# Design review: a nanobody against UPF0102 protein Rsph17025_0472

The target, from Cereibacter sphaeroides: MSGEVSHRAGFVAEEAVARIYERADRPVTARRWRGAAGEIDLIARDGAEVIFIEVKKSKSHAAAAARLSRRQMERIYGAASEFLAGEPLGQLTASRFDVALVDGMGRIEIIENAFAA

The starting nanobody: EVQLVESGGGLVQPGGSLTLSCAASGFTFSKSYFAWYRQAPGKKRELVAGITDDGTTAYADSVKGRFTISRDNAKNSVYLQMNSLRAEDTAVYYCAAKRSYGGIPSATTYWGQGTLVTVSS

This is the structural model for those sequences.
């Protein structure tokens, strides 16, 4: 059944990623934050900077990276803009987009500033 | 390629003034949001001032009334006029930019290399 992909596997991957950010003194302040444009997997903070985190999992890090698409990036940019509108500095808030790649063994690779182009 | 190049940093006495400049290239300047951030030794980077594409400004409380951010779209440049400088203003100052896509600012922040401002007698 195509709808049987486990939400539990997604939650486990996301929580493992969240712990990496927490251990690096980047508290995760939102999970699965939903805006009209889409959903953001994790949101962390590093001082004044907001970090939007997309968690991609597959059997390998290379396969997870291949699941990044232009359409996903556009959705995430829209959701991020919605989130920032609620911040005290609005769109002036410093922010970045990180991608956490999770392989079949649960090993995590973080690409910071993944969409800086 | 996005580039932000700060200049104008230096040594100044308390009560003095300094103007920082940020020359931007590699993206549409007039549709972008800009800010100055600073980082003192041992501290996390903090916002000093920001300016939107339409000229709306925001300031950290610690600099209100002393610092002024401005932009010149014809010169692709952002400025920070710093007056009544204090020892606590000593920091590396960074120019930051967020590009706009179809009227929506990108979440990605681009940073310059920084320019050092030292306020000391």

The site centres on the target's L89 to A94 loop and the strand beginning at S95. All three binder CDRs and several framework residues meet this stretch. CDR3 also reaches target F52, A116 and A117, while framework K44 forms salt bridges with target D25 and D46.

Numbering is sequential along each chain and follows no antibody scheme. All structures and outcomes here are computed rather than measured. Each mutant is compared with the parent sequence, the best design up to that point.

## 1. A58->K

Binding-wise, the A58->K mutant is predicted to be improved. In CDR2, alanine only grazes target L89 and L92. Lysine rests against L92 and hydrogen-bonds to the backbone of target P88, so its longer reach probably explains the gain. K58 joins the parent sequence.

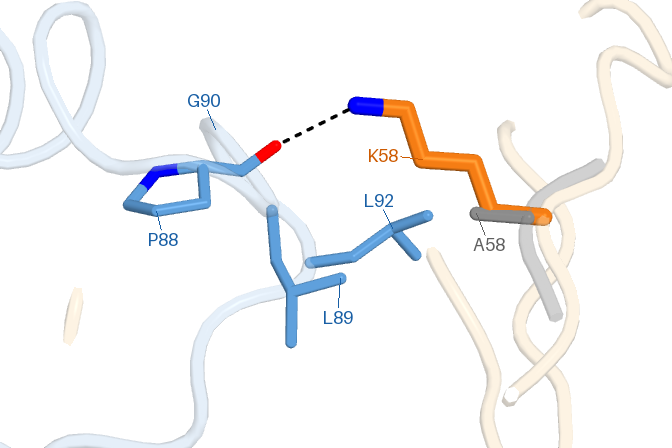
A58->K beside target P88, L89, G90 and L92, with the old side chain gray, the new one orange and target residues blue. In every panel, a dashed line is a polar contact in that particular model; a bond that most other predictions lack is treated as absent in the text.

## 2. T52->A

If the binder undergoes T52->A, its modelled complex will probably form less readily. This CDR2 threonine sits against target L92, which alanine hardly reaches. A new contact between binder Y101 and target E74 apparently does not make up for uncovering the leucine. T52 stays.

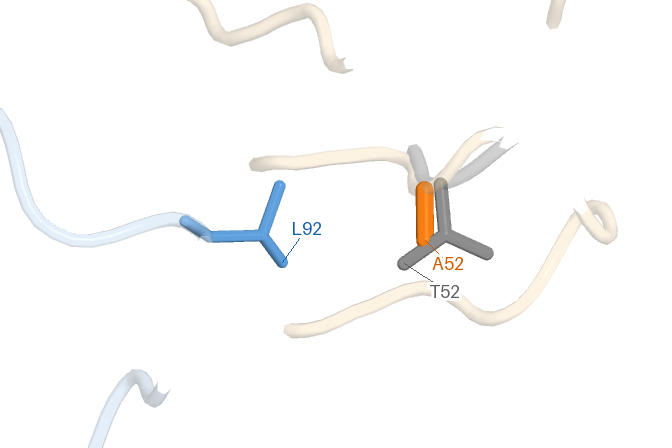
T52->A beside target L92.

## 3. I51->W

Under I51->W, the predicted affinity hardly moves. Both side chains lie at the fringe of target L92, so the added CDR2 bulk has little to grip. Elsewhere, binder Y33 and T52 lose their packing against the target loop while framework K44, R45 and L47 gain contacts, perhaps an even trade. The swap is dropped.

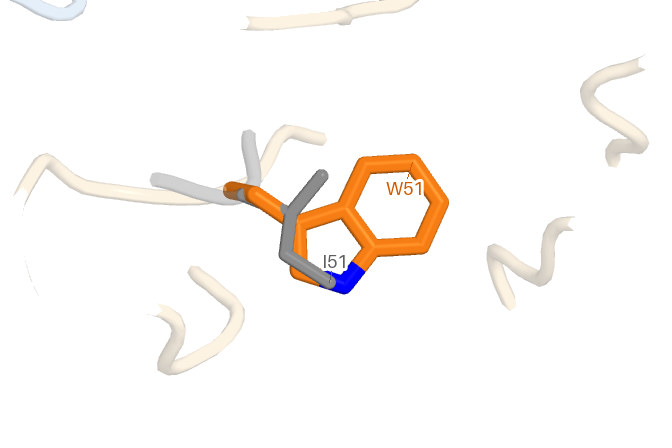
I51->W, with no target residue close enough to draw.

## 4. P105->L, S106->L and A107->F

Together, P105->L, S106->L and A107->F are roughly a non-event for predicted binding. In CDR3, F107 keeps alanine's contacts with target F52, S95 and F97 and adds Y77, A80 and R96. However, L105 loosens proline's contact with target Q91, position 106 still only skims target Y77, and binder K44 loses both salt bridges. Gains and losses may cancel, and none of the swaps is kept.

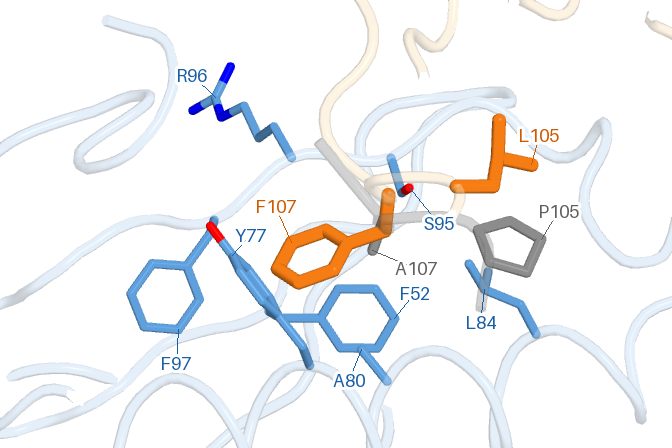
A107->F and P105->L with target F52, Y77, A80, L84, S95, R96 and F97.

## 5. K98->H

If K98->H is applied, predicted binding will probably go down. This CDR3 lysine hydrogen-bonds to target S95 and the backbones of Q91 and T93. Histidine keeps only the Q91 bond and leans on target L92, suggesting that a short, rigid ring cannot serve all three partners. K98 stays.

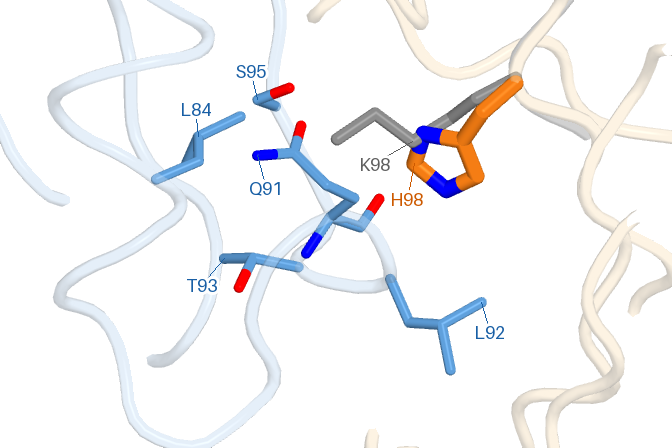
K98->H among target L84, Q91, L92, T93 and S95.

## 6. P105->S

Binding-wise, the P105->S mutant is predicted to be essentially unchanged. Serine replaces proline's packing against target Q91 with hydrogen bonds to that residue's side chain and backbone. These may do little more than replace bonds to water, and binder K44 also loses its salt bridges. The parent sequence stands.

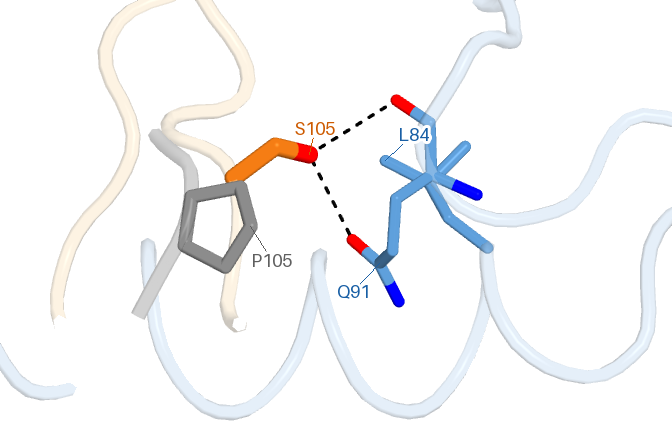
P105->S near target L84 and Q91.

## 7. A107->D

If the binder undergoes A107->D, its complex is expected to form less readily. Alanine touches target F52 and F97 and bonds through its backbone to S95. Aspartate gives up all of this and ends up just brushing target A117, while binder T108 and Y110 lose target A116. The likely cause is the cost of burying a charge among aromatic rings. The swap is dropped.

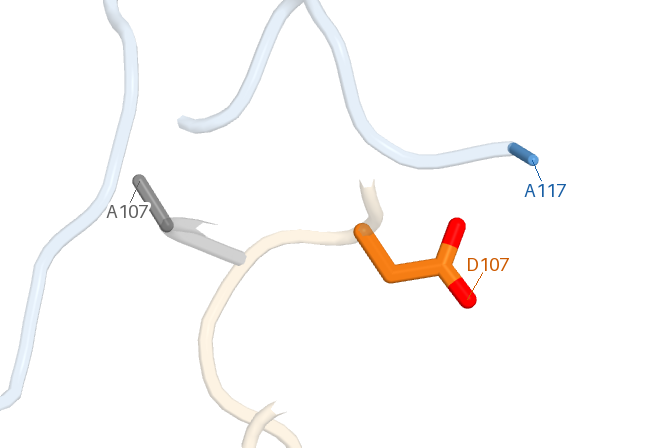
A107->D near target A117, with the old binder laid onto the new pose.

## 8. A107->V

Under A107->V, the computed affinity moves upward. Valine preserves alanine's contacts and adds Y77, A80 and L84 on the target helix. Its two extra methyl groups seem to fill a hydrophobic pocket between helix and strand without crowding it. V107 enters the parent sequence.

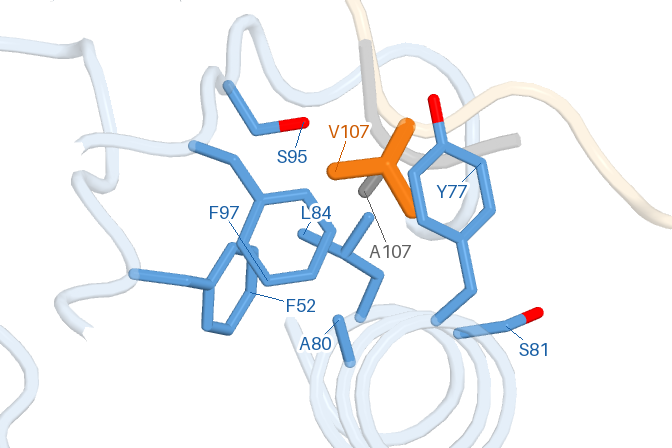
A107->V among target F52, Y77, A80, S81, L84, S95 and F97.

## 9. V107->Y

As I read the prediction, V107->Y is a loss for binding. The tyrosine residue gains hydrogen bonds to target Y77 and the backbones of R96 and F115, but loses valine's contacts with F52, A80 and L84. Fitting the pocket appears to matter more than adding polar bonds nearby. V107 stays.

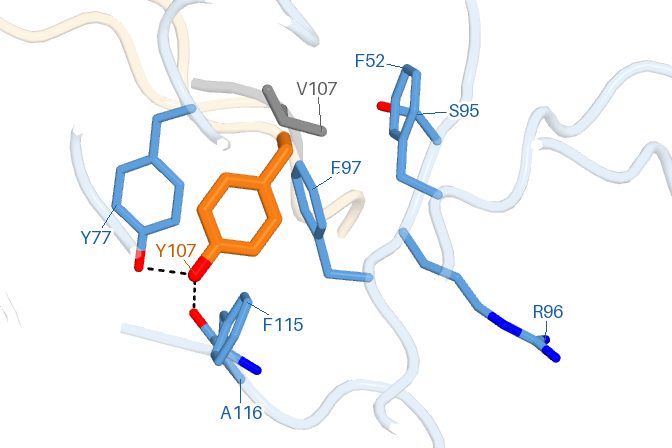
V107->Y with target F52, Y77, S95, R96, F97, F115 and A116.

## 10. T109->Y

If T109->Y is applied, binding is predicted to go down. This CDR3 threonine holds the backbone of target S95 through both its own backbone and its hydroxyl. Tyrosine still touches target A94 and gains packing and a hydrogen bond at L92, but both S95 bonds disappear. A short hydroxyl side chain probably suits the strand edge better, and T109 stays.

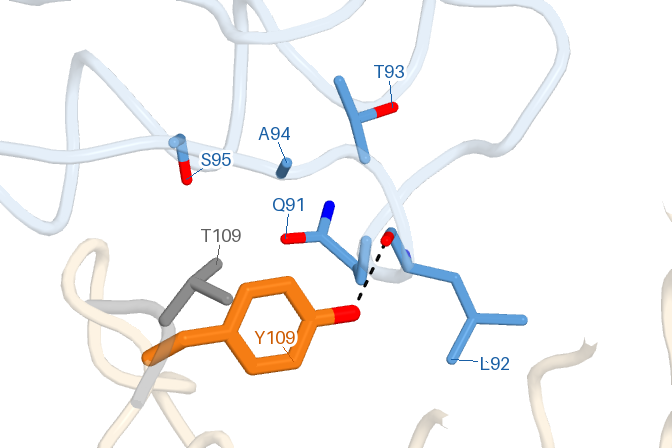
T109->Y along target Q91 to S95.

## 11. Y33->D

Binding-wise, the Y33->D mutant is predicted to be impaired. In CDR1, tyrosine covers target Q91 and L92, whereas aspartate reaches only L92. A small, charged group is plausibly a poor substitute for a broad ring beside leucine. Y33 stays.

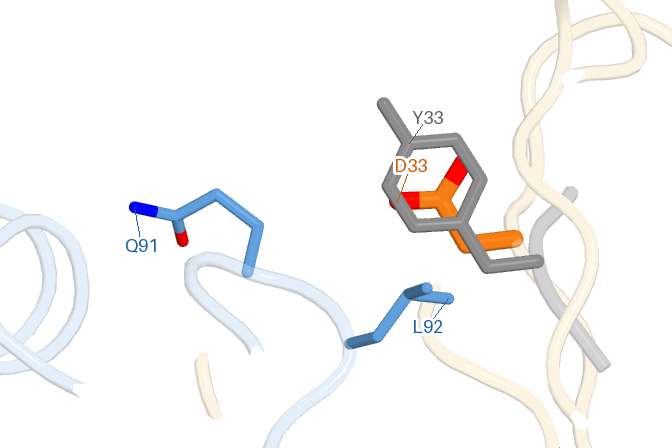
Y33->D beside target Q91 and L92.

## 12. F34->M, V107->P and T108->I

If the binder undergoes F34->M, V107->P and T108->I, its complex is expected to form more readily. Position 34 in CDR1 remains marginal to target L92. P107 keeps the S95 bond and packing with target F52, Y77 and A80, though not L84 or F97. I108 exchanges threonine's hydrogen bond to target Y77 for nonpolar contact and still touches A116.

Binder Y101 also settles against target E74 and Y77, hydrogen-bonding to E74. CDR3 may fit the helix better overall, but no single swap can take the credit. All three are carried forward.

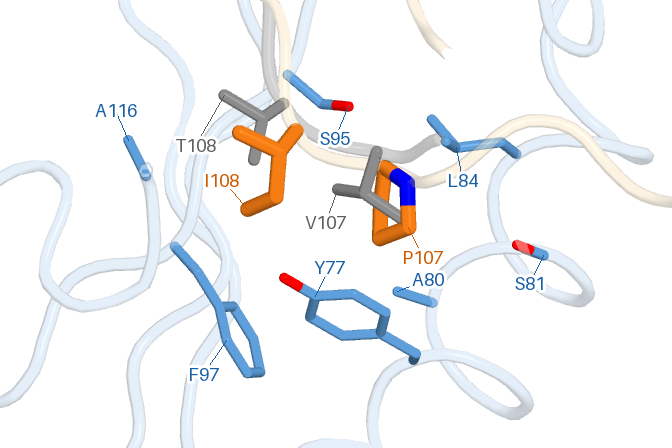
V107->P and T108->I with target Y77, A80, S81, L84, S95, F97 and A116.

## 13. P105->I

Under P105->I, the predicted affinity moves slightly upward. Isoleucine lies against target Q91 as proline does, and binder K58 loses its bond to target P88. The contacts do not explain this small gain. I105 joins the parent sequence.

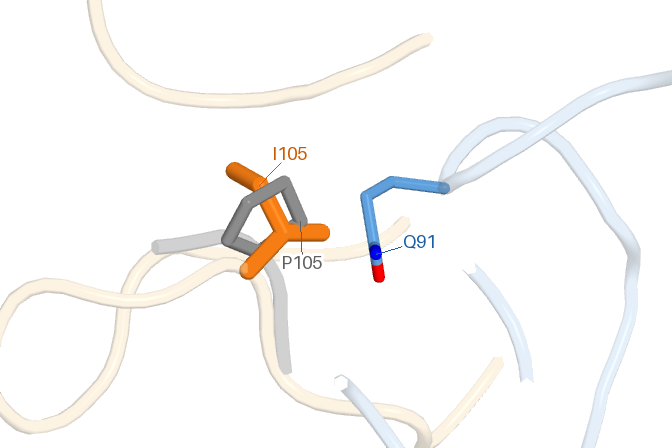
P105->I beside target Q91.

## 14. I108->N

The way I see it, I108->N is a loss for modelled binding. Isoleucine contacts target Y77, F97 and A116. Asparagine keeps A116 and hydrogen-bonds to Y77 and the A114 backbone, but no longer packs against either ring, and binder Y101 lets go of target E74. This aromatic patch seems to prefer a hydrophobic partner, and I108 stays.

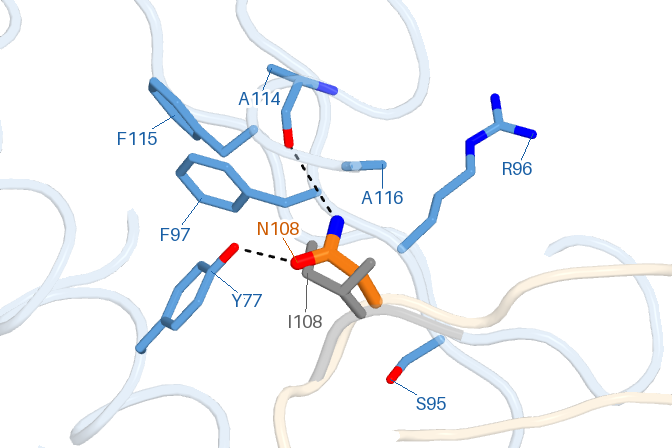
I108->N with target Y77, S95 to F97 and A114 to A116.

## 15. I105->L

If I105->L is applied, computed binding will go down. Leucine still touches target Q91 and adds a backbone hydrogen bond to target S81, so local contacts offer no clear reason. The altered branching may shift the pose, since binder T52 and K58 lose their packing with target L92 and L89, respectively. I105 stays.

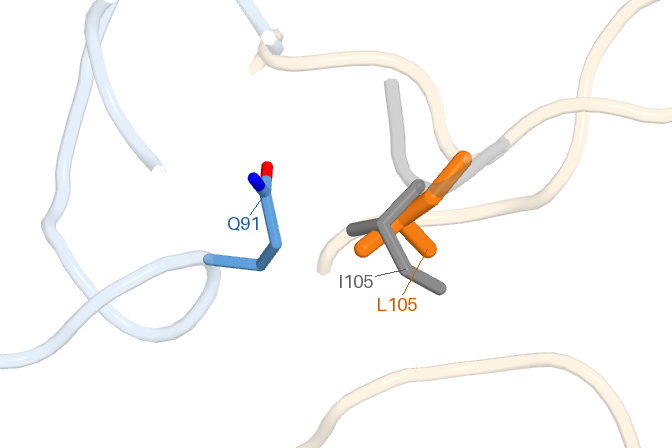
I105->L beside target Q91.

## 16. K98->L

Binding-wise, the K98->L mutant is predicted to be impaired. Leucine nestles against target L92 and A94, but its side chain cannot make lysine's hydrogen bonds to Q91, T93 and S95. As with histidine, new packing apparently fails to replace that network. K98 stays.

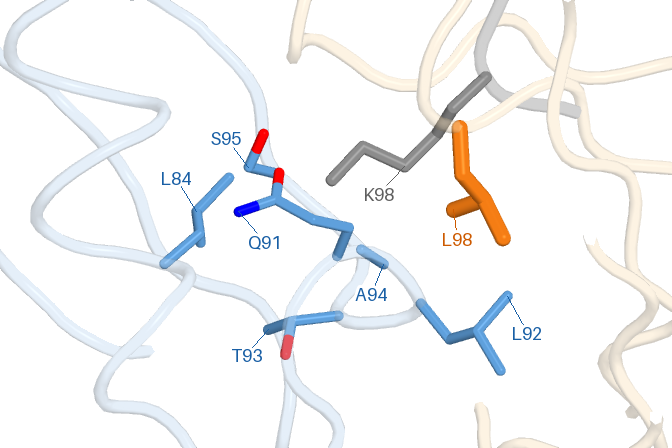
K98->L among target L84 and Q91 to S95.

## The resulting design

The best design overall: EVQLVESGGGLVQPGGSLTLSCAASGFTFSKSYMAWYRQAPGKKRELVAGITDDGTTKYADSVKGRFTISRDNAKNSVYLQMNSLRAEDTAVYYCAAKRSYGGIISPITYWGQGTLVTVSS

It carries F34->M, A58->K, P105->I, A107->P and T108->I. Its predicted binding is far better than the starting nanobody's, and its interface is modelled with confidence.

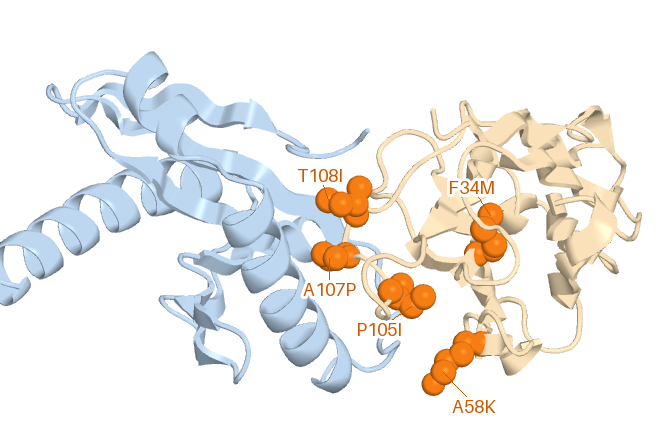
The final complex, with the target pale blue, the binder pale orange and side chains that differ from the start as orange spheres.

## What this target wants

Along the target's Q91 to S95 stretch, the predictions favor well-placed hydrogen bonds from a lysine at binder position 98 and a threonine at 109. They also favor covering target L92 with binder Y33, T52 and K58. Framework Y37, K44, L47 and W111 make supporting contacts, though no swap tests them.

Around target F52, Y77 and F97, the predictions favor compact hydrophobic residues: valine at binder position 107, or proline alongside M34 and I108, and isoleucine at 108. Isoleucine has a slight edge over proline at 105, and leucine is no substitute for it.

They argue against aspartate at 33 or 107, tyrosine at 107 or 109, asparagine at 108, leucine at 98, and probably histidine at 98 or alanine at 52. Extra contacts tend to help predicted binding only when the pocket packing and the central hydrogen bonds survive.